# Fitting a minibinder to a LytTR-type domain

This site poses a problem of mixed chemistry. Leucine and isoleucine side chains lie beside charged residues and exposed backbone, so a binder must cover nonpolar surface without stranding polar groups. The target is an HTH LytTR-type domain-containing protein from Bacteroidales, possibly a single domain of it.

Target sequence: MERHIIISKDAELVRIPQSSLVYVSAEGNYSYIVTRDGKKHLVTFQLGQIEDAINRQIDNEELLFLRIGRSLIINTEYIYLIDTSKQLLILSDFHGFQQELTASKEALTKLKAIIESTKND

Starting minibinder, 71 residues: QNDSGFSKKEIITGLTKLIKAMKKGDYKLVPQIIKKFRGSKTINKRVRKWLRNEDDDDDEEEELEKLKKKQ

Here is the predicted structure of the unmutated complex.
Amino acid sequence: MERHIIISKDAELVRIPQSSLVYVSAEGNYSYIVTRDGKKHLVTFQLGQIEDAINRQIDNEELLFLRIGRSLIINTEYIYLIDTSKQLLILSDFHGFQQELTASKEALTKLKAIIESTKND
Amino acid sequence: QNDSGFSKKEIITGLTKLIKAMKKGDYKLVPQIIKKFRGSKTINKRVRKWLRNEDDDDDEEEELEKLKKKQ
């Protein structure tokens, strides 16, 4: 059974299947959750609250969801391309969703090293 | 309590090497250490902090000292 990430506060509850969560970006004191269908959902949770929920509710011991710098959480299952010199990260599901994101060269260099650690599983 | 099947001594050694490699920017060694300690809560916590750019020298020393004191 696929796990879901559940975040609730006051009158708001967000429930997302693990495989449907592509990335989260900071938006002031709130966040945009971007799902596999390409839709962006503004939620009243800070990025750190979402990161904490992910770490508690799914088995993130395999580094599946990673916070990059201060503004972005990504699902590493969607990483298609990392180009550190262009500061480019491309996420794709190879079925119609693709998102280009910008991140610092340093953040992407670190991310690339983490992904390289998963070679030849 | 063991960290995903790794002994405390193994984790202390691995974390020490990882922190040193991260400070040097040794991007060949870092993935090798992460791979070796796959599934370790301690190693993965350090990796997540590193990626977030929340590296604090005092926190790194405190983290290692906490592990050593439990021996």

Every structure and binding effect here is computed, and none is measured.

The binder's helix 2 initially lies along the target helix bearing Thr109, Ala113 and Ser117, while helix 3 runs from target Glu61 and Leu63 toward Arg67 and Lys110. All substitutions are in the binder, and each step is compared with the parent sequence, the best design up to that point.

## Step 1

If the binder undergoes p.Pro31Ala and p.Asn44Pro, its complex is predicted to form far less readily. In helix 2, Pro31 touches target Ala113, Glu116 and Ser117, whereas alanine reaches only Ser117. In helix 3, Pro44 loses asparagine's hydrogen bond to the target's Glu61 backbone, and binder Arg38 loses its salt bridge to target Glu62. Proline lacks an amide hydrogen and may disturb helix 3. The parent stays.

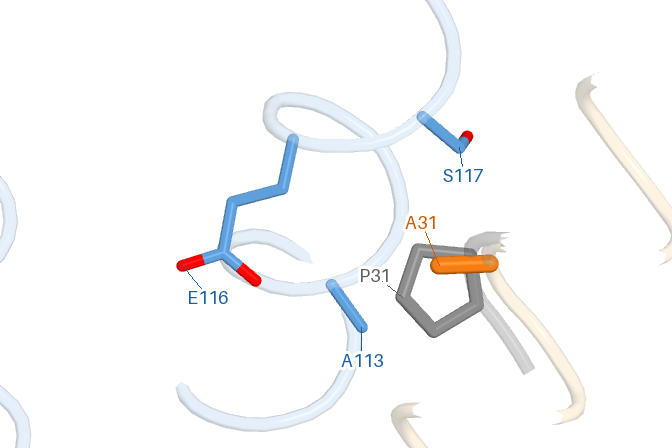
p.Pro31Ala (old side chain gray, new orange) beside target Ala113, Glu116 and Ser117 (blue). Here and below, any dashes link polar atoms that lie close in one sampled model; the description keeps to bonds found in a majority of the models.

## Step 2

Placed in the parent sequence, p.Tyr27Glu, p.Lys35Leu and p.Leu51Gln shift predicted binding very unfavorably. In helix 2, Glu27 only grazes target Thr109, where tyrosine rested, and Leu35 cannot keep lysine's hydrogen bond to the target's Lys119 backbone. In helix 3, Gln51 finds backbone hydrogen bonds but puts a polar amide among target Ile68, Leu111 and Ile114. Any of these could be costly, and none is kept.

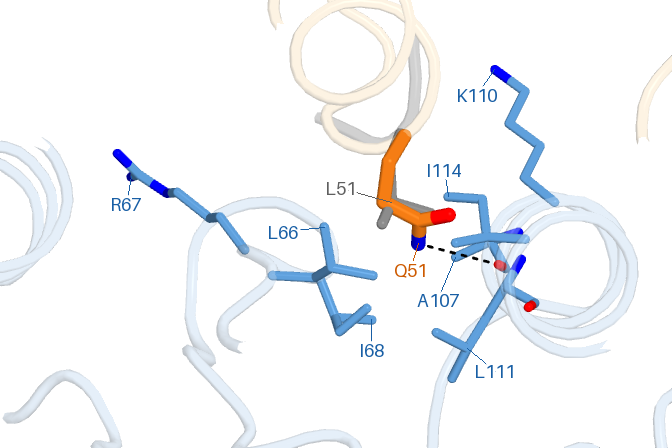
p.Leu51Gln with target Leu66, Arg67, Ile68, Ala107, Lys110, Leu111 and Ile114.

## Step 3

If the binder takes on p.Leu51Ala and p.Asn53Gly, its predicted engagement with the target is enhanced. Leu51 nestles among target Leu66, Ile68, Leu111 and Ile114; Ala51 trades this for a backbone-to-backbone hydrogen bond with target Gly69. In the following loop, Gly53 gives up asparagine's hydrogen bond to target Lys110. Smaller residues may let the backbones approach more closely, though the credit cannot be divided. Both enter the parent sequence.

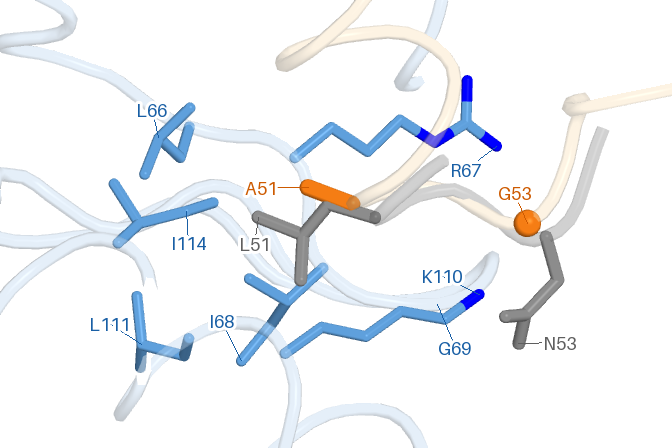
p.Leu51Ala and p.Asn53Gly near target Leu66, Ile68, Gly69, Lys110 and Ile114.

## Step 4

Carrying p.Ile34Met and p.Lys35Leu, the modelled complex appears less stable than the parent's. Met34 retains isoleucine's contacts with target Ile114 and Ser117. In this parent, Lys35 both hydrogen-bonds to the target's Lys119 backbone and forms a salt bridge with its Asp121. Leucine can do neither, which seems the likelier cause. Both substitutions are dropped.

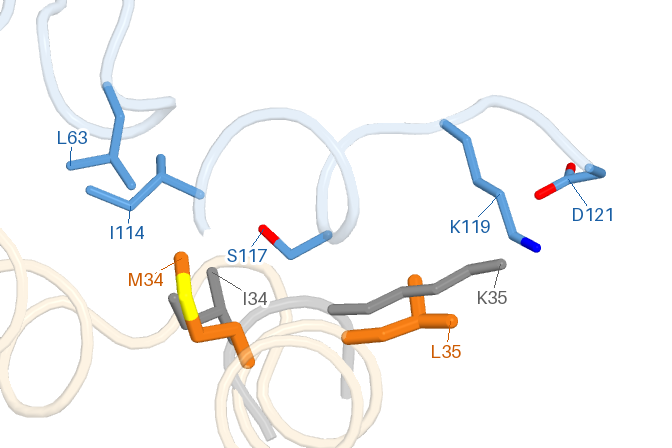
p.Ile34Met and p.Lys35Leu near target Ile114, Ser117, Lys119 and Asp121.

## Step 5

The variant with p.Tyr27Glu, p.Asn44Met and p.Arg52Met is predicted to bind worse and is dropped. Glu27 again makes only glancing contact. Met44 touches target Leu63 but forfeits the hydrogen bond to Glu61. At the end of helix 3, Met52 stays against target Arg67 but loses arginine's backbone hydrogen bond to it and the salt bridge to target Glu51. Hydrocarbon contact apparently does not repay these losses.

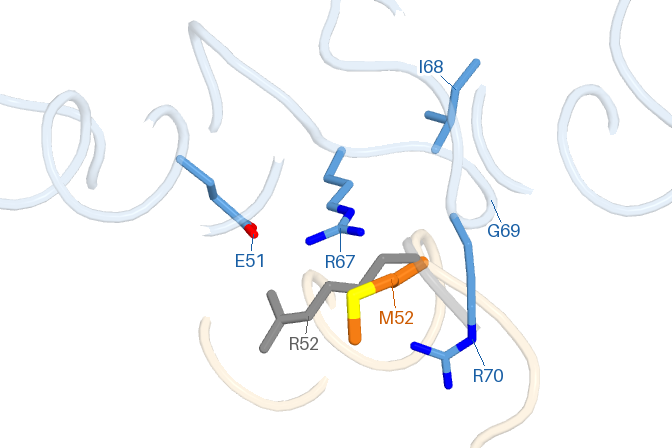
p.Arg52Met beside target Glu51, Arg67 and Gly69.

## Step 6

Together, p.Lys9Ser, p.Pro31Ala and p.Gln32Lys are flagged as making little difference to predicted affinity. Position 9 in helix 1 and position 32 in helix 2 have no lasting target contact before or after. Ala31 lets go of target Ala113, but binder Tyr27 picks it up, perhaps compensating. The parent is unchanged.

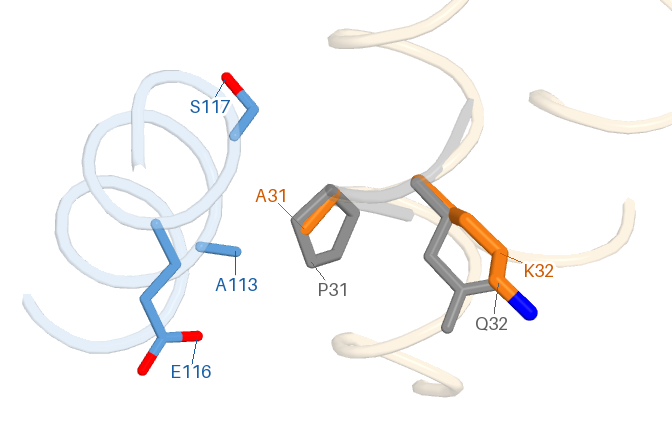
p.Pro31Ala and p.Gln32Lys with target Ala113, Glu116 and Ser117.

## Step 7

If the binder undergoes only p.Pro31Ala and p.Gln32Lys, its complex is expected to form about as readily as the parent's. The contacts shift as in step 6, so position 9 seems to matter little. Alanine's acceptability here also casts suspicion on Pro44 in step 1, although that parent differed. Neither substitution is adopted.

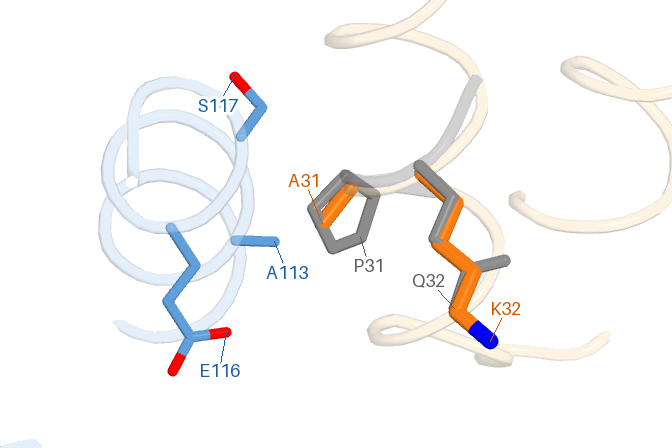
p.Pro31Ala and p.Gln32Lys beside target Ala113, Glu116 and Ser117.

## Step 8

In the parent sequence, p.Tyr27Trp, p.Pro31Gly and p.Lys41Arg shift predicted binding unfavorably. Trp27 meets target Thr109 just as tyrosine does. Gly31 scarcely reaches target Ala113 and Ser117, and in helix 3 Arg41 loosens lysine's contact with target Glu61. Glycine offers no side chain and tends to weaken helices, which may contribute. The parent stands.

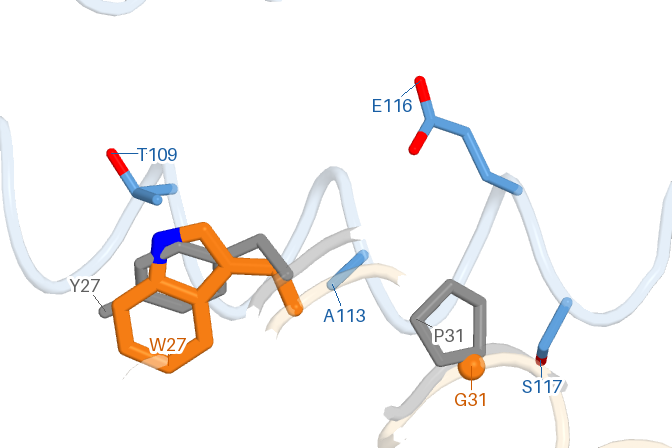
p.Pro31Gly and p.Tyr27Trp with target Thr109, Ala113, Glu116 and Ser117.

## Step 9

If the binder takes on p.Pro31Ala, p.Gly53Phe and p.Glu60Asp, its engagement is predicted to be enhanced. Gly53 merely brushes target Lys110, whereas the Phe53 ring lies against target Gly69, Arg70, Glu106, Ala107 and Lys110. Long charged side chains have hydrocarbon stems that can cradle a ring. Ala31 behaves as before, and position 60 in helix 4 stays clear of the target, so phenylalanine is the probable source, though it is not tested alone. All three enter the parent sequence.

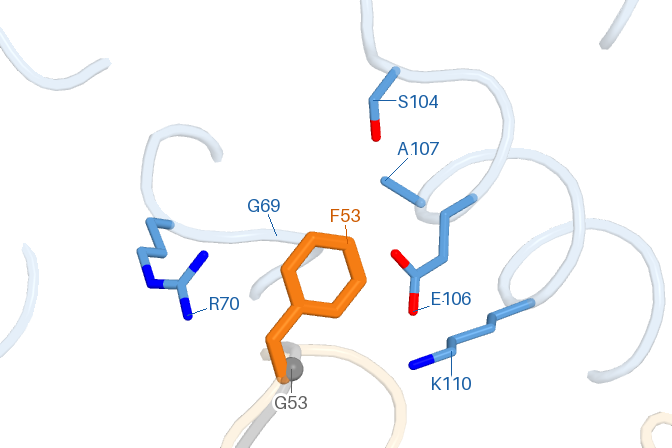
p.Gly53Phe among target Gly69, Arg70, Glu106, Ala107 and Lys110.

## Step 10

Carrying p.Arg38Tyr, p.Gly39Tyr and p.Glu54Ser, the modelled complex appears much less stable. Arg38, in the loop after helix 2, hydrogen-bonds to the target's Ser117 backbone in this parent. Both tyrosines settle against target Glu62 instead, and Ser54 loses a faint contact with target Arg67. Binder Ala31 loses its contacts and Lys35 its backbone hydrogen bond, suggesting that helix 2 is displaced. Nothing is kept.

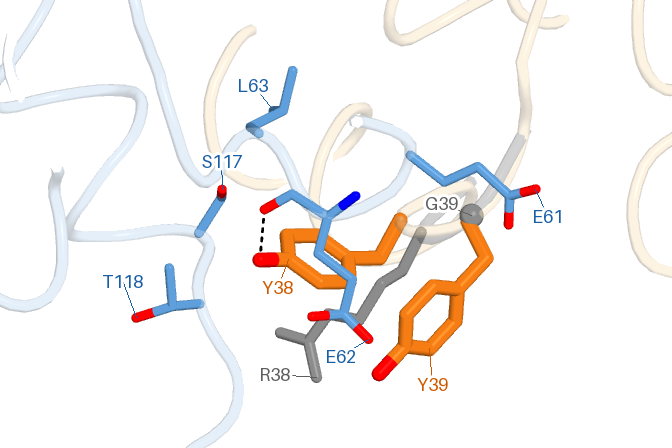
p.Arg38Tyr and p.Gly39Tyr near target Glu61, Glu62 and Ser117.

## Step 11

The variant with p.Phe53Asn and p.Glu54Tyr is another candidate for which binding is computed against the parent, and it binds worse. Asn53 restores the original hydrogen bond to target Lys110 but surrenders the ring's broad contact, while Tyr54 finds no steady partner. This supports the idea that covering the patch matters more than that bond. The variant is dropped.

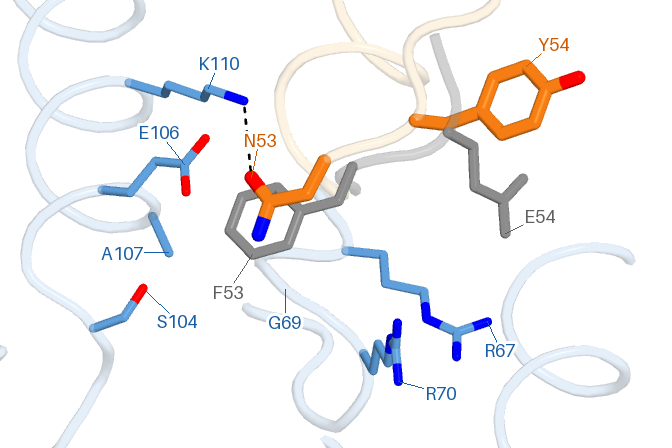
p.Phe53Asn and p.Glu54Tyr near target Arg67, Gly69, Arg70, Glu106 and Lys110.

## Step 12

The set p.Ala31Lys, p.Lys35Asn and p.Ala51Glu is flagged for a large loss of predicted affinity. No reliable binding arrangement emerges, so new contacts cannot explain the result. Plausibly, long charged residues fit poorly where the alanines sat close to the target, and Asn35 cannot replace lysine's salt bridge. The parent remains.

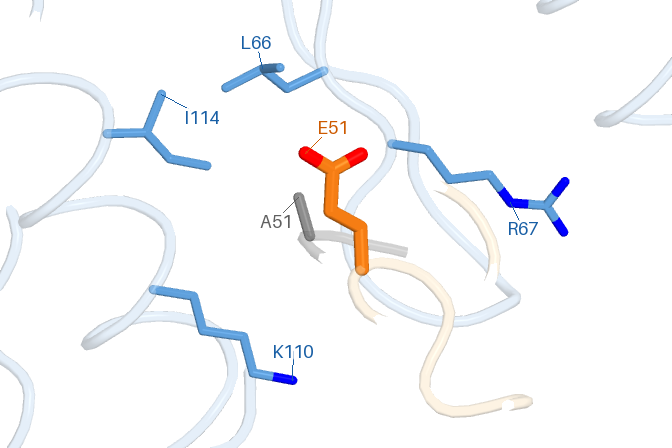
p.Ala51Glu with target Leu66, Arg67, Lys110 and Ile114.

## Step 13

If the binder undergoes p.Arg38Leu and p.Arg52Lys, its complex is predicted to form less readily. Lys52 preserves the salt bridge to target Glu51 and the contact with Arg67. Leu38 loses the hydrogen bond to target Ser117 and gains nothing, while binder Lys41 leaves target Glu61. Position 38 is the stronger suspect, but both substitutions are discarded.

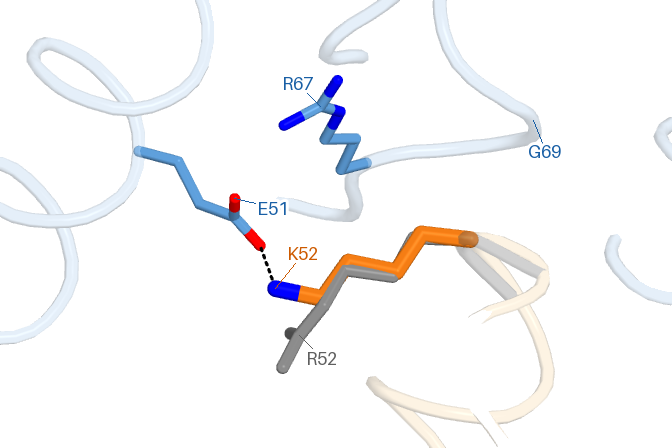
p.Arg52Lys beside target Glu51, Arg67 and Gly69.

## Step 14

Introducing p.Ile34Tyr and p.Asn44Lys shifts predicted binding unfavorably. Lys44 keeps the hydrogen bond to the target's Glu61 backbone. Tyr34 exchanges target Ile114 for Leu63, which binder Val47 no longer touches. The bulkier ring may upset the fit of both helices around this nonpolar patch. The parent is retained.

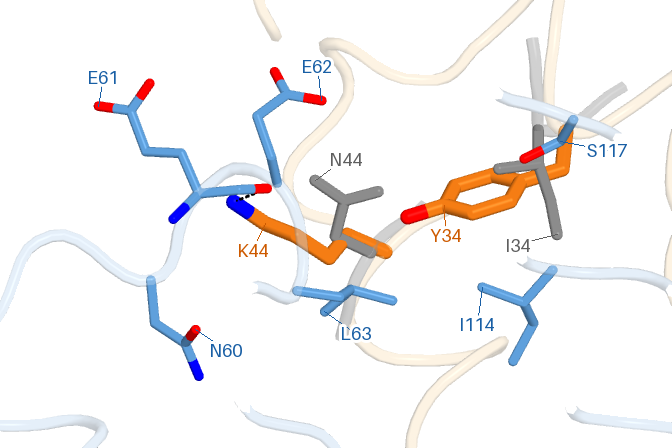
p.Asn44Lys and p.Ile34Tyr near target Glu61, Leu63, Ile114 and Ser117.

## Step 15

If the binder takes on p.Lys41Asn, p.Asn44Val and p.Trp50Gln, its predicted engagement is severely impaired. The model gives no dependable placement, so only the old contacts offer clues. All three lie in helix 3: Lys41 and Asn44 engage target Glu61, and Trp50 covers target Lys110 and Ile114. Valine has no side-chain hydrogen-bond donor, and glutamine lacks tryptophan's broad face. None is carried forward.

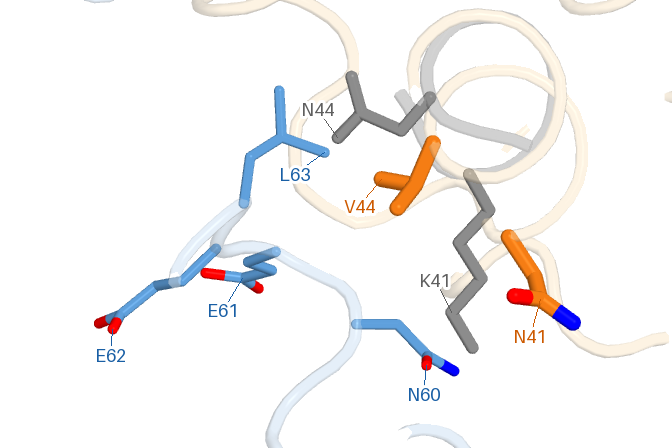
p.Asn44Val and p.Lys41Asn with target Glu61, Glu62 and Leu63.

## Step 16

Carrying p.Asn44Glu and p.Phe53Met, the modelled complex appears about as stable as the parent's. Met53 still covers target Gly69, Glu106 and Ala107, though not Arg70 or Lys110. Glu44 hydrogen-bonds to the backbone of target Glu62 instead of Glu61, and binder Arg48 gains hydrogen bonds to target Asn60. Gains may be offsetting losses, and the parent stays.

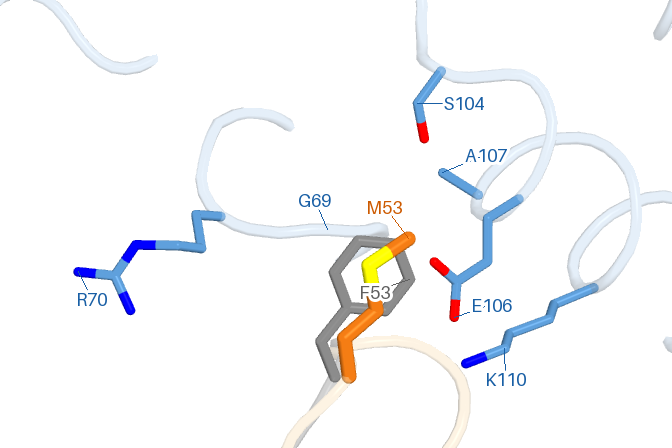
p.Phe53Met among target Gly69, Arg70, Glu106, Ala107 and Lys110.

## Step 17

The variant with p.Ala51Val and p.Arg52Tyr is predicted to bind far worse and is dropped. Val51 touches target Lys110 and Ile114 but loses the backbone hydrogen bond to Gly69, perhaps because its branched side chain holds the helix away. Tyr52 lies along target Arg67, Gly69 and Arg70 but cannot form the salt bridge to target Glu51.

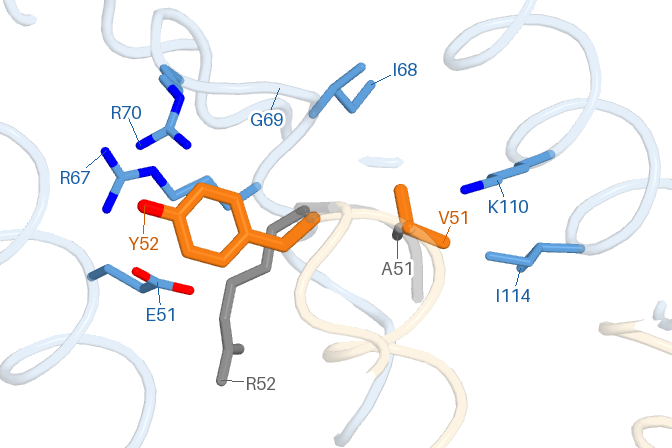
p.Ala51Val and p.Arg52Tyr near target Glu51, Arg67, Gly69, Lys110 and Ile114.

## The resulting design

The best design comes from step 9 and differs from the start by p.Pro31Ala, p.Leu51Ala, p.Asn53Phe and p.Glu60Asp. Its interface is modelled with confidence, and it is predicted to bind better than the starting minibinder.

Final sequence: QNDSGFSKKEIITGLTKLIKAMKKGDYKLVAQIIKKFRGSKTINKRVRKWARFEDDDDDDEEELEKLKKKQ

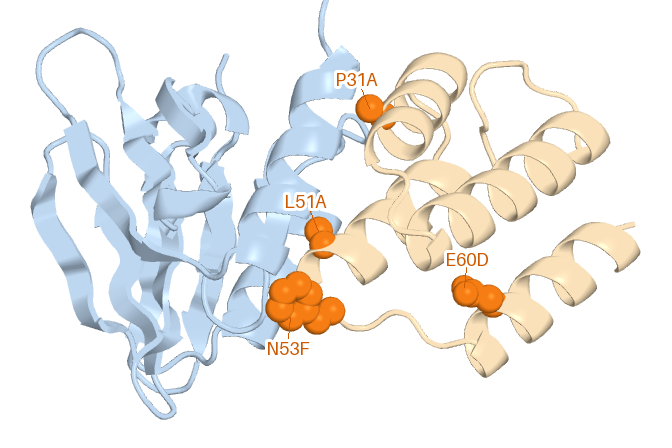
The final complex, with the target pale blue, the binder pale orange and side chains that differ from the start as orange spheres.

## What this target wants

Because substitutions come in groups, each positional preference is an inference. Around the end of helix 3, the predictions favor a small residue at binder position 51, allowing a backbone hydrogen bond to target Gly69, and a positive charge at 52 for target Glu51. At 53 they favor a sizeable nonpolar side chain over target Gly69, Glu106 and Ala107: phenylalanine, or possibly methionine.

Binder Ile34, Val47 and Trp50 provide nonpolar cover for target Ile114, with Val47 also meeting Leu63. Along helix 2, the predictions favor keeping Tyr27 against target Thr109 and a compact alanine or proline at 31. Binder Lys35 and Arg38 supply long, positive hydrogen-bond donors for the target's Ser117 to Asp121 stretch, while position 44 suits a polar side chain that reaches the backbone around target Glu61.

The predictions argue against larger or polar residues at 51, proline at 44, glycine at 31, added bulk at 34, and uncharged replacements at 35, 38 and 52.